Designing a minibinder against the BRCT domain of a DNA ligase

A surface that mixes charged and nonpolar side chains poses a problem for a binder, which must shield the nonpolar groups from water without burying any charge unpaired. The site considered here, on the BRCT domain of DNA ligase from Leuconostoc citreum, was of this kind: a helix and nearby loops carrying lysine and aspartate beside alanine and leucine.

Target sequence: DETSFFYGKKIVLTGKLEKGSRTEATKWLQDHGAQVTGSVSAKTDLLIAGEDAGSKLDKANALGVTVWDEQAFIEAQAKEGTDK

The starting design was a helical minibinder of 72 residues: SPEREASEAAVDRIIDRFLAVAADPSLSAAQAERILEELARTLRGIVERDPSFRPMEENLLRLKREVMRARQ

Predicted complex (target, then binder):
Amino acid sequence: DETSFFYGKKIVLTGKLEKGSRTEATKWLQDHGAQVTGSVSAKTDLLIAGEDAGSKLDKANALGVTVWDEQAFIEAQAKEGTDK
Amino acid sequence: SPEREASEAAVDRIIDRFLAVAADPSLSAAQAERILEELARTLRGIVERDPSFRPMEENLLRLKREVMRARQ
């Protein structure tokens, strides 16, 4: 959906999610037009970091990439998923 | 633009090398400092051409200071 916040975004999802599945989160993001990638770069728009995100979090902080925790992602999904 | 894409790729490589050097226990403090200084100088050249990369340079200089302090 071109009106989604996630449309056209380059997103890295990393670490352990406690409340959801990484596979389902990846599919959801792709369904909303995001490009989900495995590595953080200067082009990355958002890192969604679960527990033990490791070196990807370090790189995101060095590059100044926006970082969300799992709860922030869940809240953003809820806003998108209220469509009827 | 090709120039923007080339700069982004170069910054990415610089950050990767910086983090690898910072984490490498086999390097002496002097070896690490020389490599980190070279990386910072390379990034400054990119920032001079495109100041939008300045926040990344600022983050790296802060990290360099922390790494050098920890290795003393």
């Amino acid at each position: 959906d071109e009106t989604s916040f996630f449309y056209g975004k380059k997103i890295v999802l990393t670490g352990k999610l406690e409340k959801g599945s990484r596979t389902e989160a990846t599919k959801w993001l792709q369904d909303h037009g995001a490009q989900v990638t495995g590595s953080v770069s200067a082009k990355t728009d958002l890192l969604i970091a679960g527990e033990d995100a490791g070196s990807k979090l370090d790189k995101a902080n060095a590059l100044g990439v926006t970082v969300w925790d799992e709860q922030a992602f869940i809240e953003a999904q809820a806003k998108e998923g209220t469509d009827k | 633009s090709p120039e923007r894409e080339a700069s982004e790729a170069a910054v990415d490589r610089i950050i990767d090398r910086f983090l690898a050097v910072a984490a490498d226990p086999s390097l002496s403090a002097a070896q690490a400092e020389r490599i980190l200084e070279e990386l910072a100088r390379t990034l400054r050249g990119i920032v001079e051409r495109d100041p939008s990369f300045r926040p990344m340079e600022e983050n790296l200089l802060r990290l360099k200071r922390e790494v050098m302090r920890a290795r003393q």

All structures and outcomes described here were computed by a structure prediction model rather than measured, and real binding may differ. Each trial made substitutions in the best design so far, called the template, and was compared with it.

1. Ile15Asp replaced a residue in binder helix 1 that lay against target Lys59, Ala62 and Leu63. Predicted affinity decreased, and the model could not place the variant reliably. A carboxylate was probably costly to strip of water against this largely nonpolar patch.

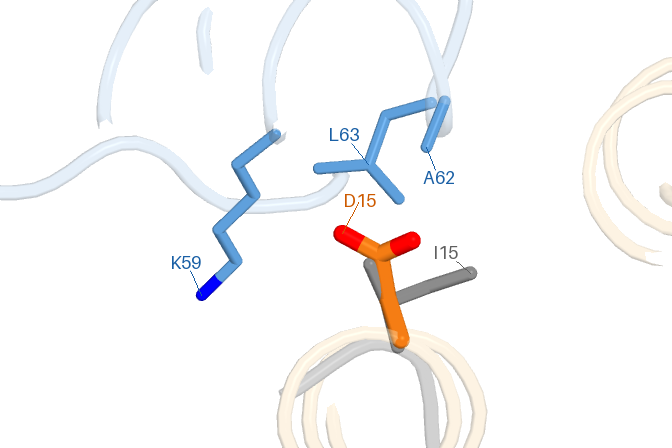
Ile15Asp is overlaid on the template's pose, with the old side chain gray, the new one orange, and target Lys59, Ala62 and Leu63 blue. In every panel, a dashed line is a polar contact in that particular model; the text counts only contacts that most of the models share.

2. Asp12Ser/Leu19Asp altered two binder positions. Asp12 had touched target Ser41 and formed a salt bridge with target Lys59, while Leu19 had rested on target Asp58 and Lys59. The pair was computed to be unfavorable, and the binding geometry became uncertain. Either the lost salt bridge or the new negative charge near target Asp58 could have been responsible.

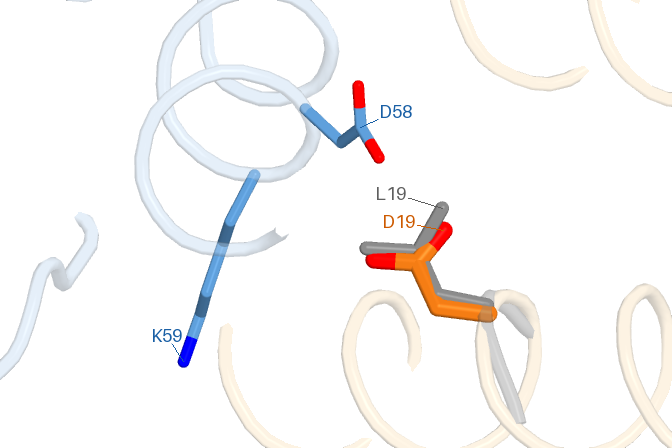
Leu19Asp is overlaid on the template's pose beside target Asp58 and Lys59.

3. Asp12Trp put an indole ring in place of the aspartate that met target Ser41 and Lys59. Computed binding went down, with no dependable arrangement of the complex. Tryptophan cannot form a salt bridge, and its bulk may also have been hard to accommodate.

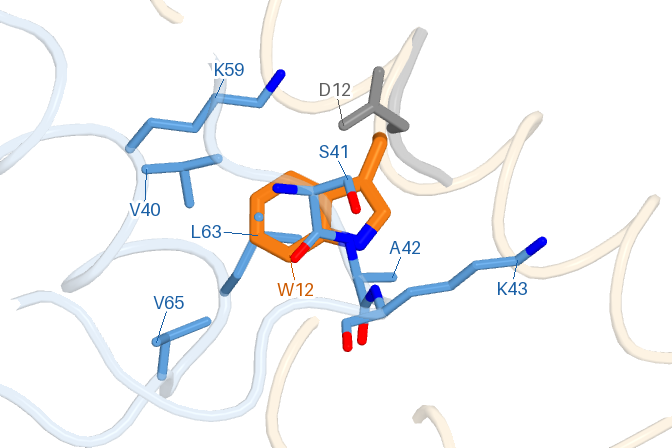
Asp12Trp is overlaid on the template's pose among target residues including Ser41, Ala42 and Lys59.

4. Leu19Tyr exchanged the leucine lying on target Asp58 and Lys59 for an aromatic residue. The calculation disfavored it and gave no clear placement. Leucine may have fitted the hydrocarbon portions of these charged side chains better than a rigid ring could.

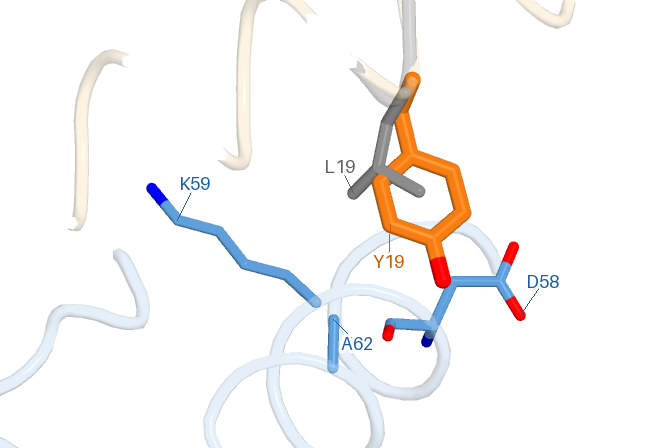
Leu19Tyr is overlaid on the template's pose near target Asp58, Lys59 and Ala62.

5. Glu8Lys/Met56Arg introduced positive charges where the glutamate had touched target Ala42 and Lys43 and the methionine, in binder helix 3, had touched target Leu63. Predicted affinity fell, and the interface was poorly defined. Repulsion from target Lys43 and a charge against the leucine were both plausible causes, which this trial could not separate.

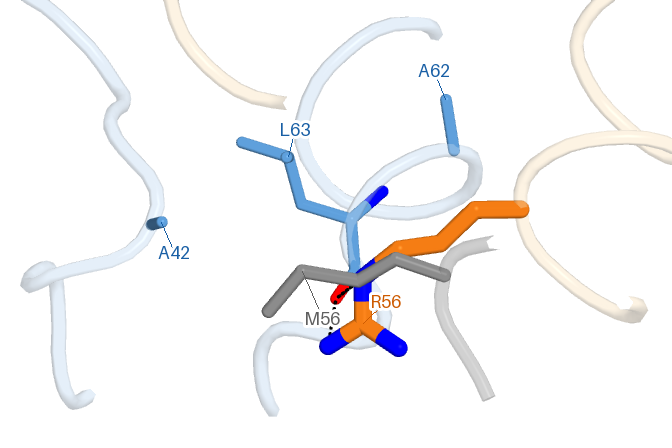
Met56Arg is shown with target Ala42, Ala62 and Leu63.

6. Asn59Gly removed a binder side chain that contacted target Ala62 and made hydrogen bonds to the target backbone at Asn61 and Ala62. The substitution was computed to be unfavorable, leaving the binder's position in doubt. Besides giving up those interactions, glycine may have loosened helix 3.

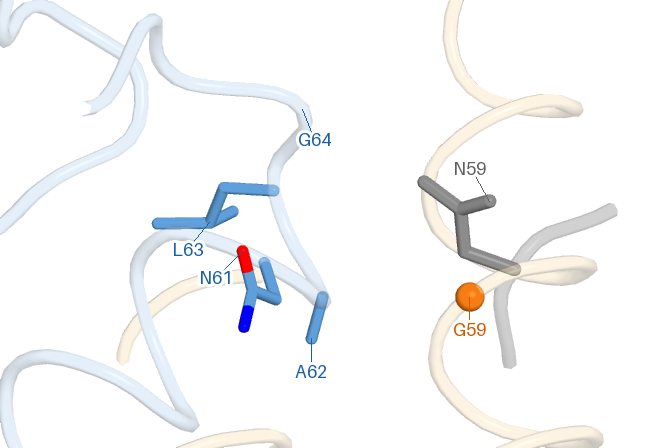
Asn59Gly is shown with target Asn61, Ala62, Leu63 and Gly64.

7. Ile15Tyr enlarged the side chain facing target Lys59, Ala62 and Leu63. Computed binding went down, and no trustworthy complex emerged. The space between the helices was probably too tight for the ring.

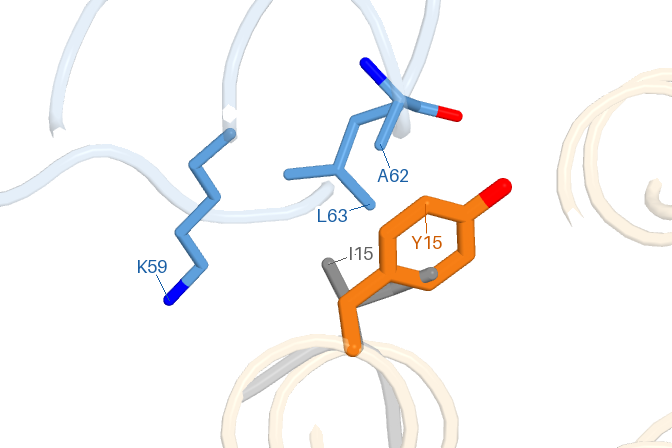
Ile15Tyr is overlaid on the template's pose against target Lys59, Ala62 and Leu63.

8. Ile15Ala trimmed the same isoleucine, against target Lys59, Ala62 and Leu63, to a methyl group. Predicted affinity rose sharply, and this variant became the template. Binder Ala15 touched only target Leu63, but its neighbors rearranged. Binder Leu19 reached target Ala62, binder Met56 moved from target Leu63 to Ala42, and binder Asn59 lost its hydrogen bonds to the target backbone while gaining contact with target Leu63. A small nonpolar residue apparently let the surfaces settle together in a way that isoleucine, tyrosine and aspartate had not.

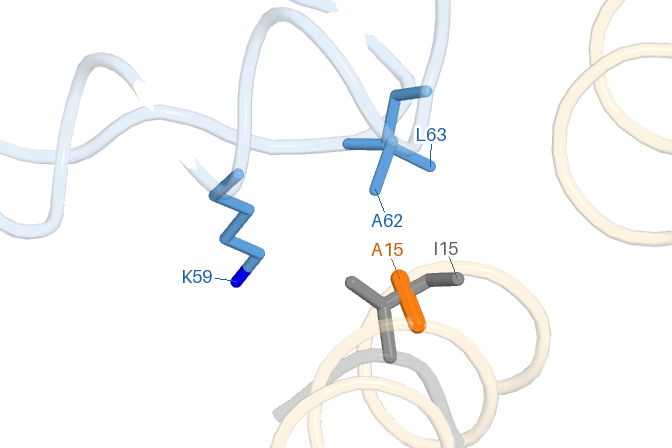
Ile15Ala is shown with target Lys59, Ala62 and Leu63.

9. Leu19His placed an imidazole where leucine now covered target Asp58, Lys59 and Ala62. Predicted affinity fell steeply, and the model found no convincing fit. Taken with the tyrosine and aspartate variants, this suggested a preference for an aliphatic side chain.

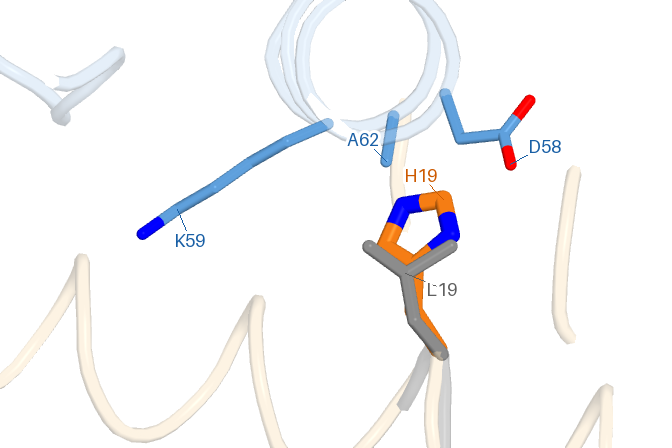
Leu19His is overlaid on the template's pose beside target Asp58, Lys59 and Ala62.

10. Ala15Trp/Met56Tyr brought aromatic rings to the positions touching target Leu63 and Ala42, respectively. The pair was strongly disfavored by the calculation, and its contacts could not be assigned reliably. Crowding by tryptophan would agree with the earlier results at binder position 15, although the tyrosine may have contributed.

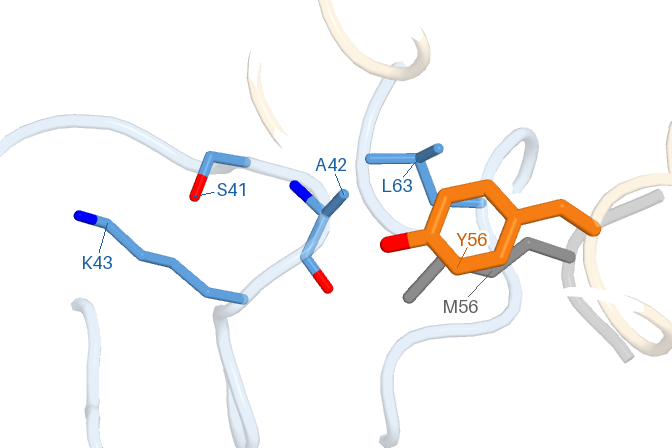
Met56Tyr is overlaid on the template's pose near target Ser41, Ala42, Lys43 and Leu63.

11. Ala30Gly/Met56Gln changed an alanine in binder helix 2, which had no persistent target contact, and the methionine on target Ala42. Predicted affinity decreased. The glutamine only grazed target Ala42, Ala62 and Leu63. Its polar amide probably suited these residues poorly, but the glycine could also have destabilized its helix.

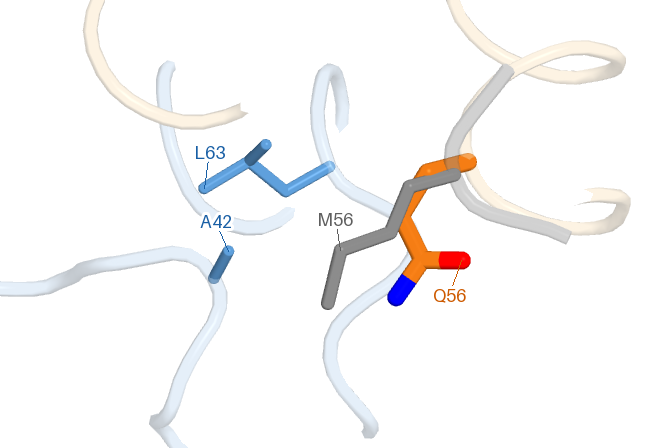
Met56Gln is shown with target Ala42 and Leu63.

12. Glu8Tyr replaced a glutamate that, in this template, lay against target Lys43. Computed binding went up, and the substitution was kept. The tyrosine covered both Ala42 and Lys43 of the target, and binder Glu5 gained a salt bridge to that lysine. The ring likely offered the loop a broader packing surface while the nearby glutamate paired with its charge.

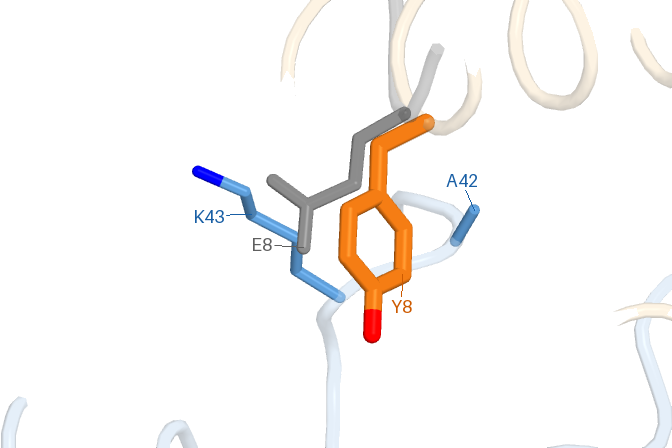
Glu8Tyr is shown with target Ala42 and Lys43.

13. Asp12His/Leu60Tyr altered binder helices 1 and 3. The aspartate had touched target Ser41, hydrogen-bonded to the backbone of target Ala42 and paired with target Lys59; the leucine had rested on target Ala62. The combination was computed to be highly unfavorable, with no well-defined complex. Losing the aspartate's polar interactions was a likely cause, though the tyrosine's share was unknown.

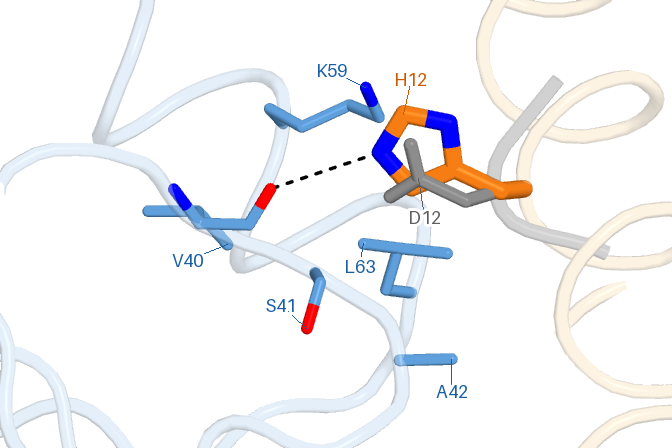
Asp12His is shown with target Val40, Ser41, Ala42, Lys59 and Leu63.

14. Val21Ile/Leu63Tyr changed a binder valine with no lasting target contact and the binder's own Leu63, which just brushed target Ala62. Predicted affinity increased, and both substitutions entered the template. Binder Tyr63 packed against target Ala62, binder Leu60 reached target Leu63, and binder Arg62 gained a hydrogen bond to the backbone of target Asn61. Fuller coverage of the end of the target helix may explain the gain, but an indirect effect of binder Ile21 could not be excluded.

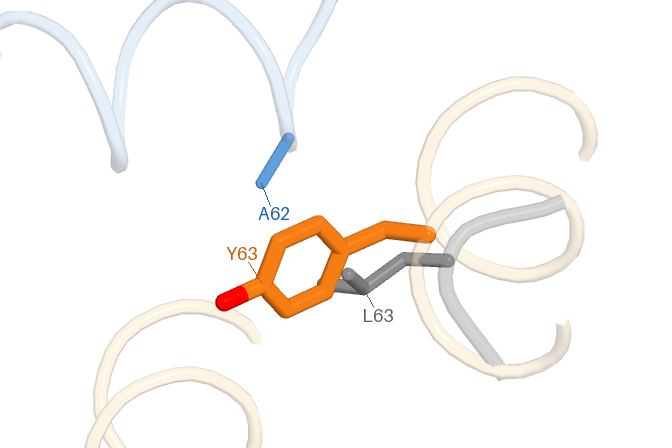
Binder Leu63Tyr is shown with target Ala62.

15. Gln31Glu added a negative charge in binder helix 2, at a position without consistent target contact. Computed binding was essentially unchanged, and the template kept its glutamine. The glutamate did not engage the target either, which probably explained the indifference.

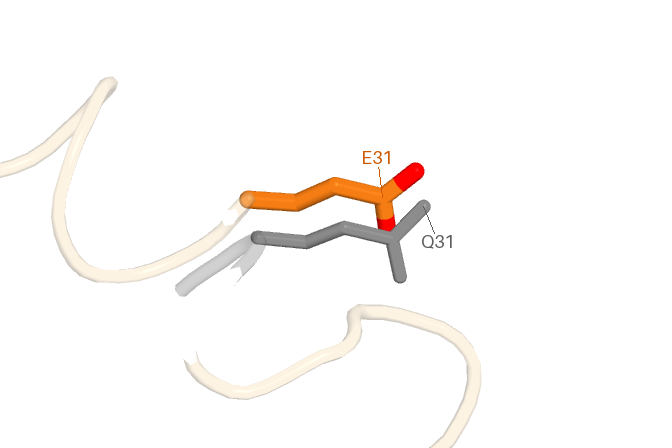
Gln31Glu is shown with no target residue near enough to draw.

16. Phe18Met/Met56Phe replaced a phenylalanine that made no regular target contact and the methionine on target Ala42. The calculation favored the pair, and both were carried forward. Binder Met18 likewise made no regular contact, and binder Phe56 still lay on target Ala42, so the contacts did not explain the gain. Altered packing at the interface or within the binder was possible.

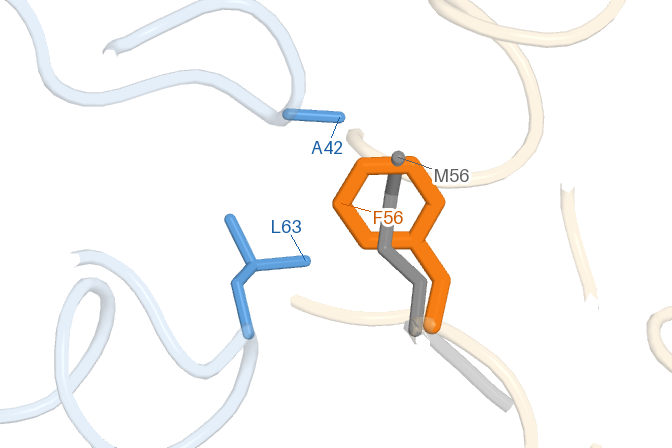
Met56Phe is shown with target Ala42 and Leu63.

17. Asp12Tyr substituted a phenol for the carboxylate that engaged target Ser41, Lys59 and the Ala42 backbone. Predicted affinity decreased greatly, and the binder could not be positioned with confidence. A hydroxyl on a large neutral ring seemed unable to stand in for a compact charged group.

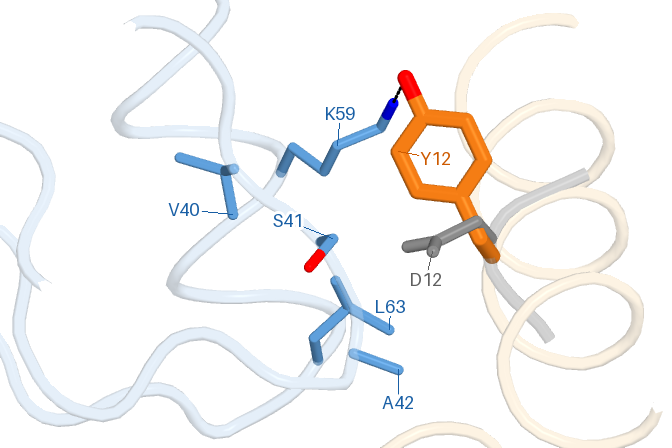
Asp12Tyr is shown with target Val40, Ser41, Ala42, Lys59 and Leu63.

18. Asp12Pro replaced the same aspartate, the partner of target Ser41, Ala42 and Lys59. Computed binding went far down, again without a reliable complex. Like every replacement tried here, proline lacked the carboxylate, and it may also have distorted helix 1.

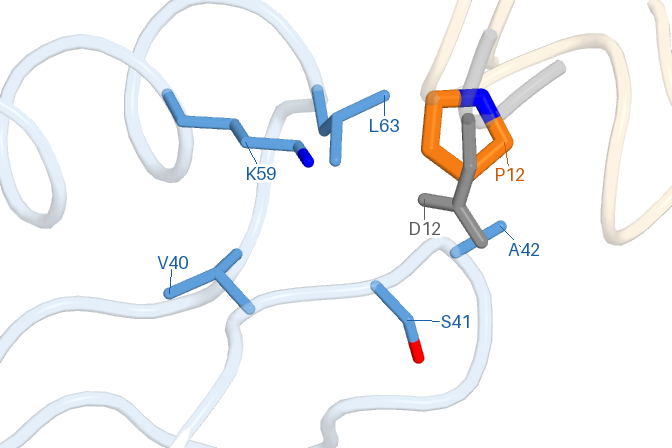
Asp12Pro is shown with target Val40, Ser41, Ala42, Lys59 and Leu63.

19. Phe56Leu exchanged the ring on target Ala42 for a branched aliphatic side chain. Predicted affinity stayed about level, and phenylalanine was retained. Leucine made the same contact, suggesting that nonpolar surface mattered here more than aromatic character.

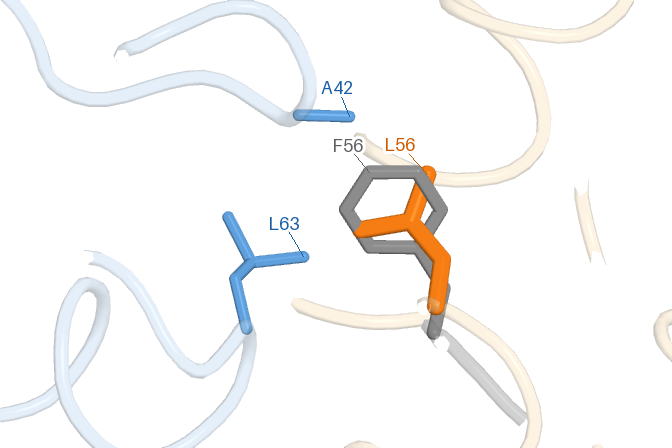
Phe56Leu is shown with target Ala42 and Leu63.

The best design overall came from trial 16. It carried Glu8Tyr/Ile15Ala/Phe18Met/Val21Ile/Met56Phe/Leu63Tyr, its interface was modelled with confidence, and its predicted affinity was far above that of the starting design.

Final sequence: SPEREASYAAVDRIADRMLAIAADPSLSAAQAERILEELARTLRGIVERDPSFRPFEENLLRYKREVMRARQ

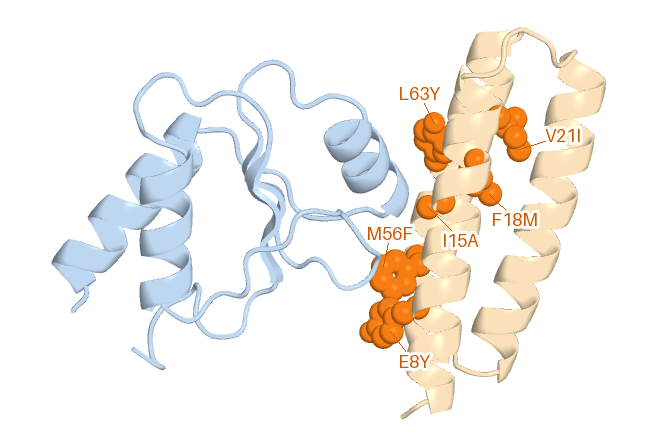
The final complex is shown with the target pale blue, the binder pale orange, and the side chains that differ from the start as orange spheres.

Against this target, the predictions favored close nonpolar packing flanked by acidic partners for the lysines. In binder helix 1, the clearest preferences were a small alanine at position 15, against target Leu63, and an aspartate at position 12, linking target Lys59 with the Ala42 backbone. Leucine was preferred at binder position 19, over target Asp58 and Lys59, and tyrosine at position 8, over target Ala42 and Lys43. Binder Glu5 and Asp16 formed salt bridges with target Lys43 and Lys59, respectively, and binder Val11 touched target Ala42, although none of these three was varied.

In binder helix 3, the predictions accepted phenylalanine or leucine at position 56, against target Ala42. They favored asparagine over glycine at binder position 59, which in the final model touched target Leu63 and Gly64 and hydrogen-bonded to the backbone of that leucine. Binder Leu60 and Tyr63 covered target Ala62, and binder Arg62 bonded to the backbone of target Asn61, but their separate contributions were not tested. The changes to avoid, by these calculations, were bulk or negative charge at binder position 15, loss of the carboxylate at 12, polar rings at 19 and, less certainly, polar or charged side chains at 56.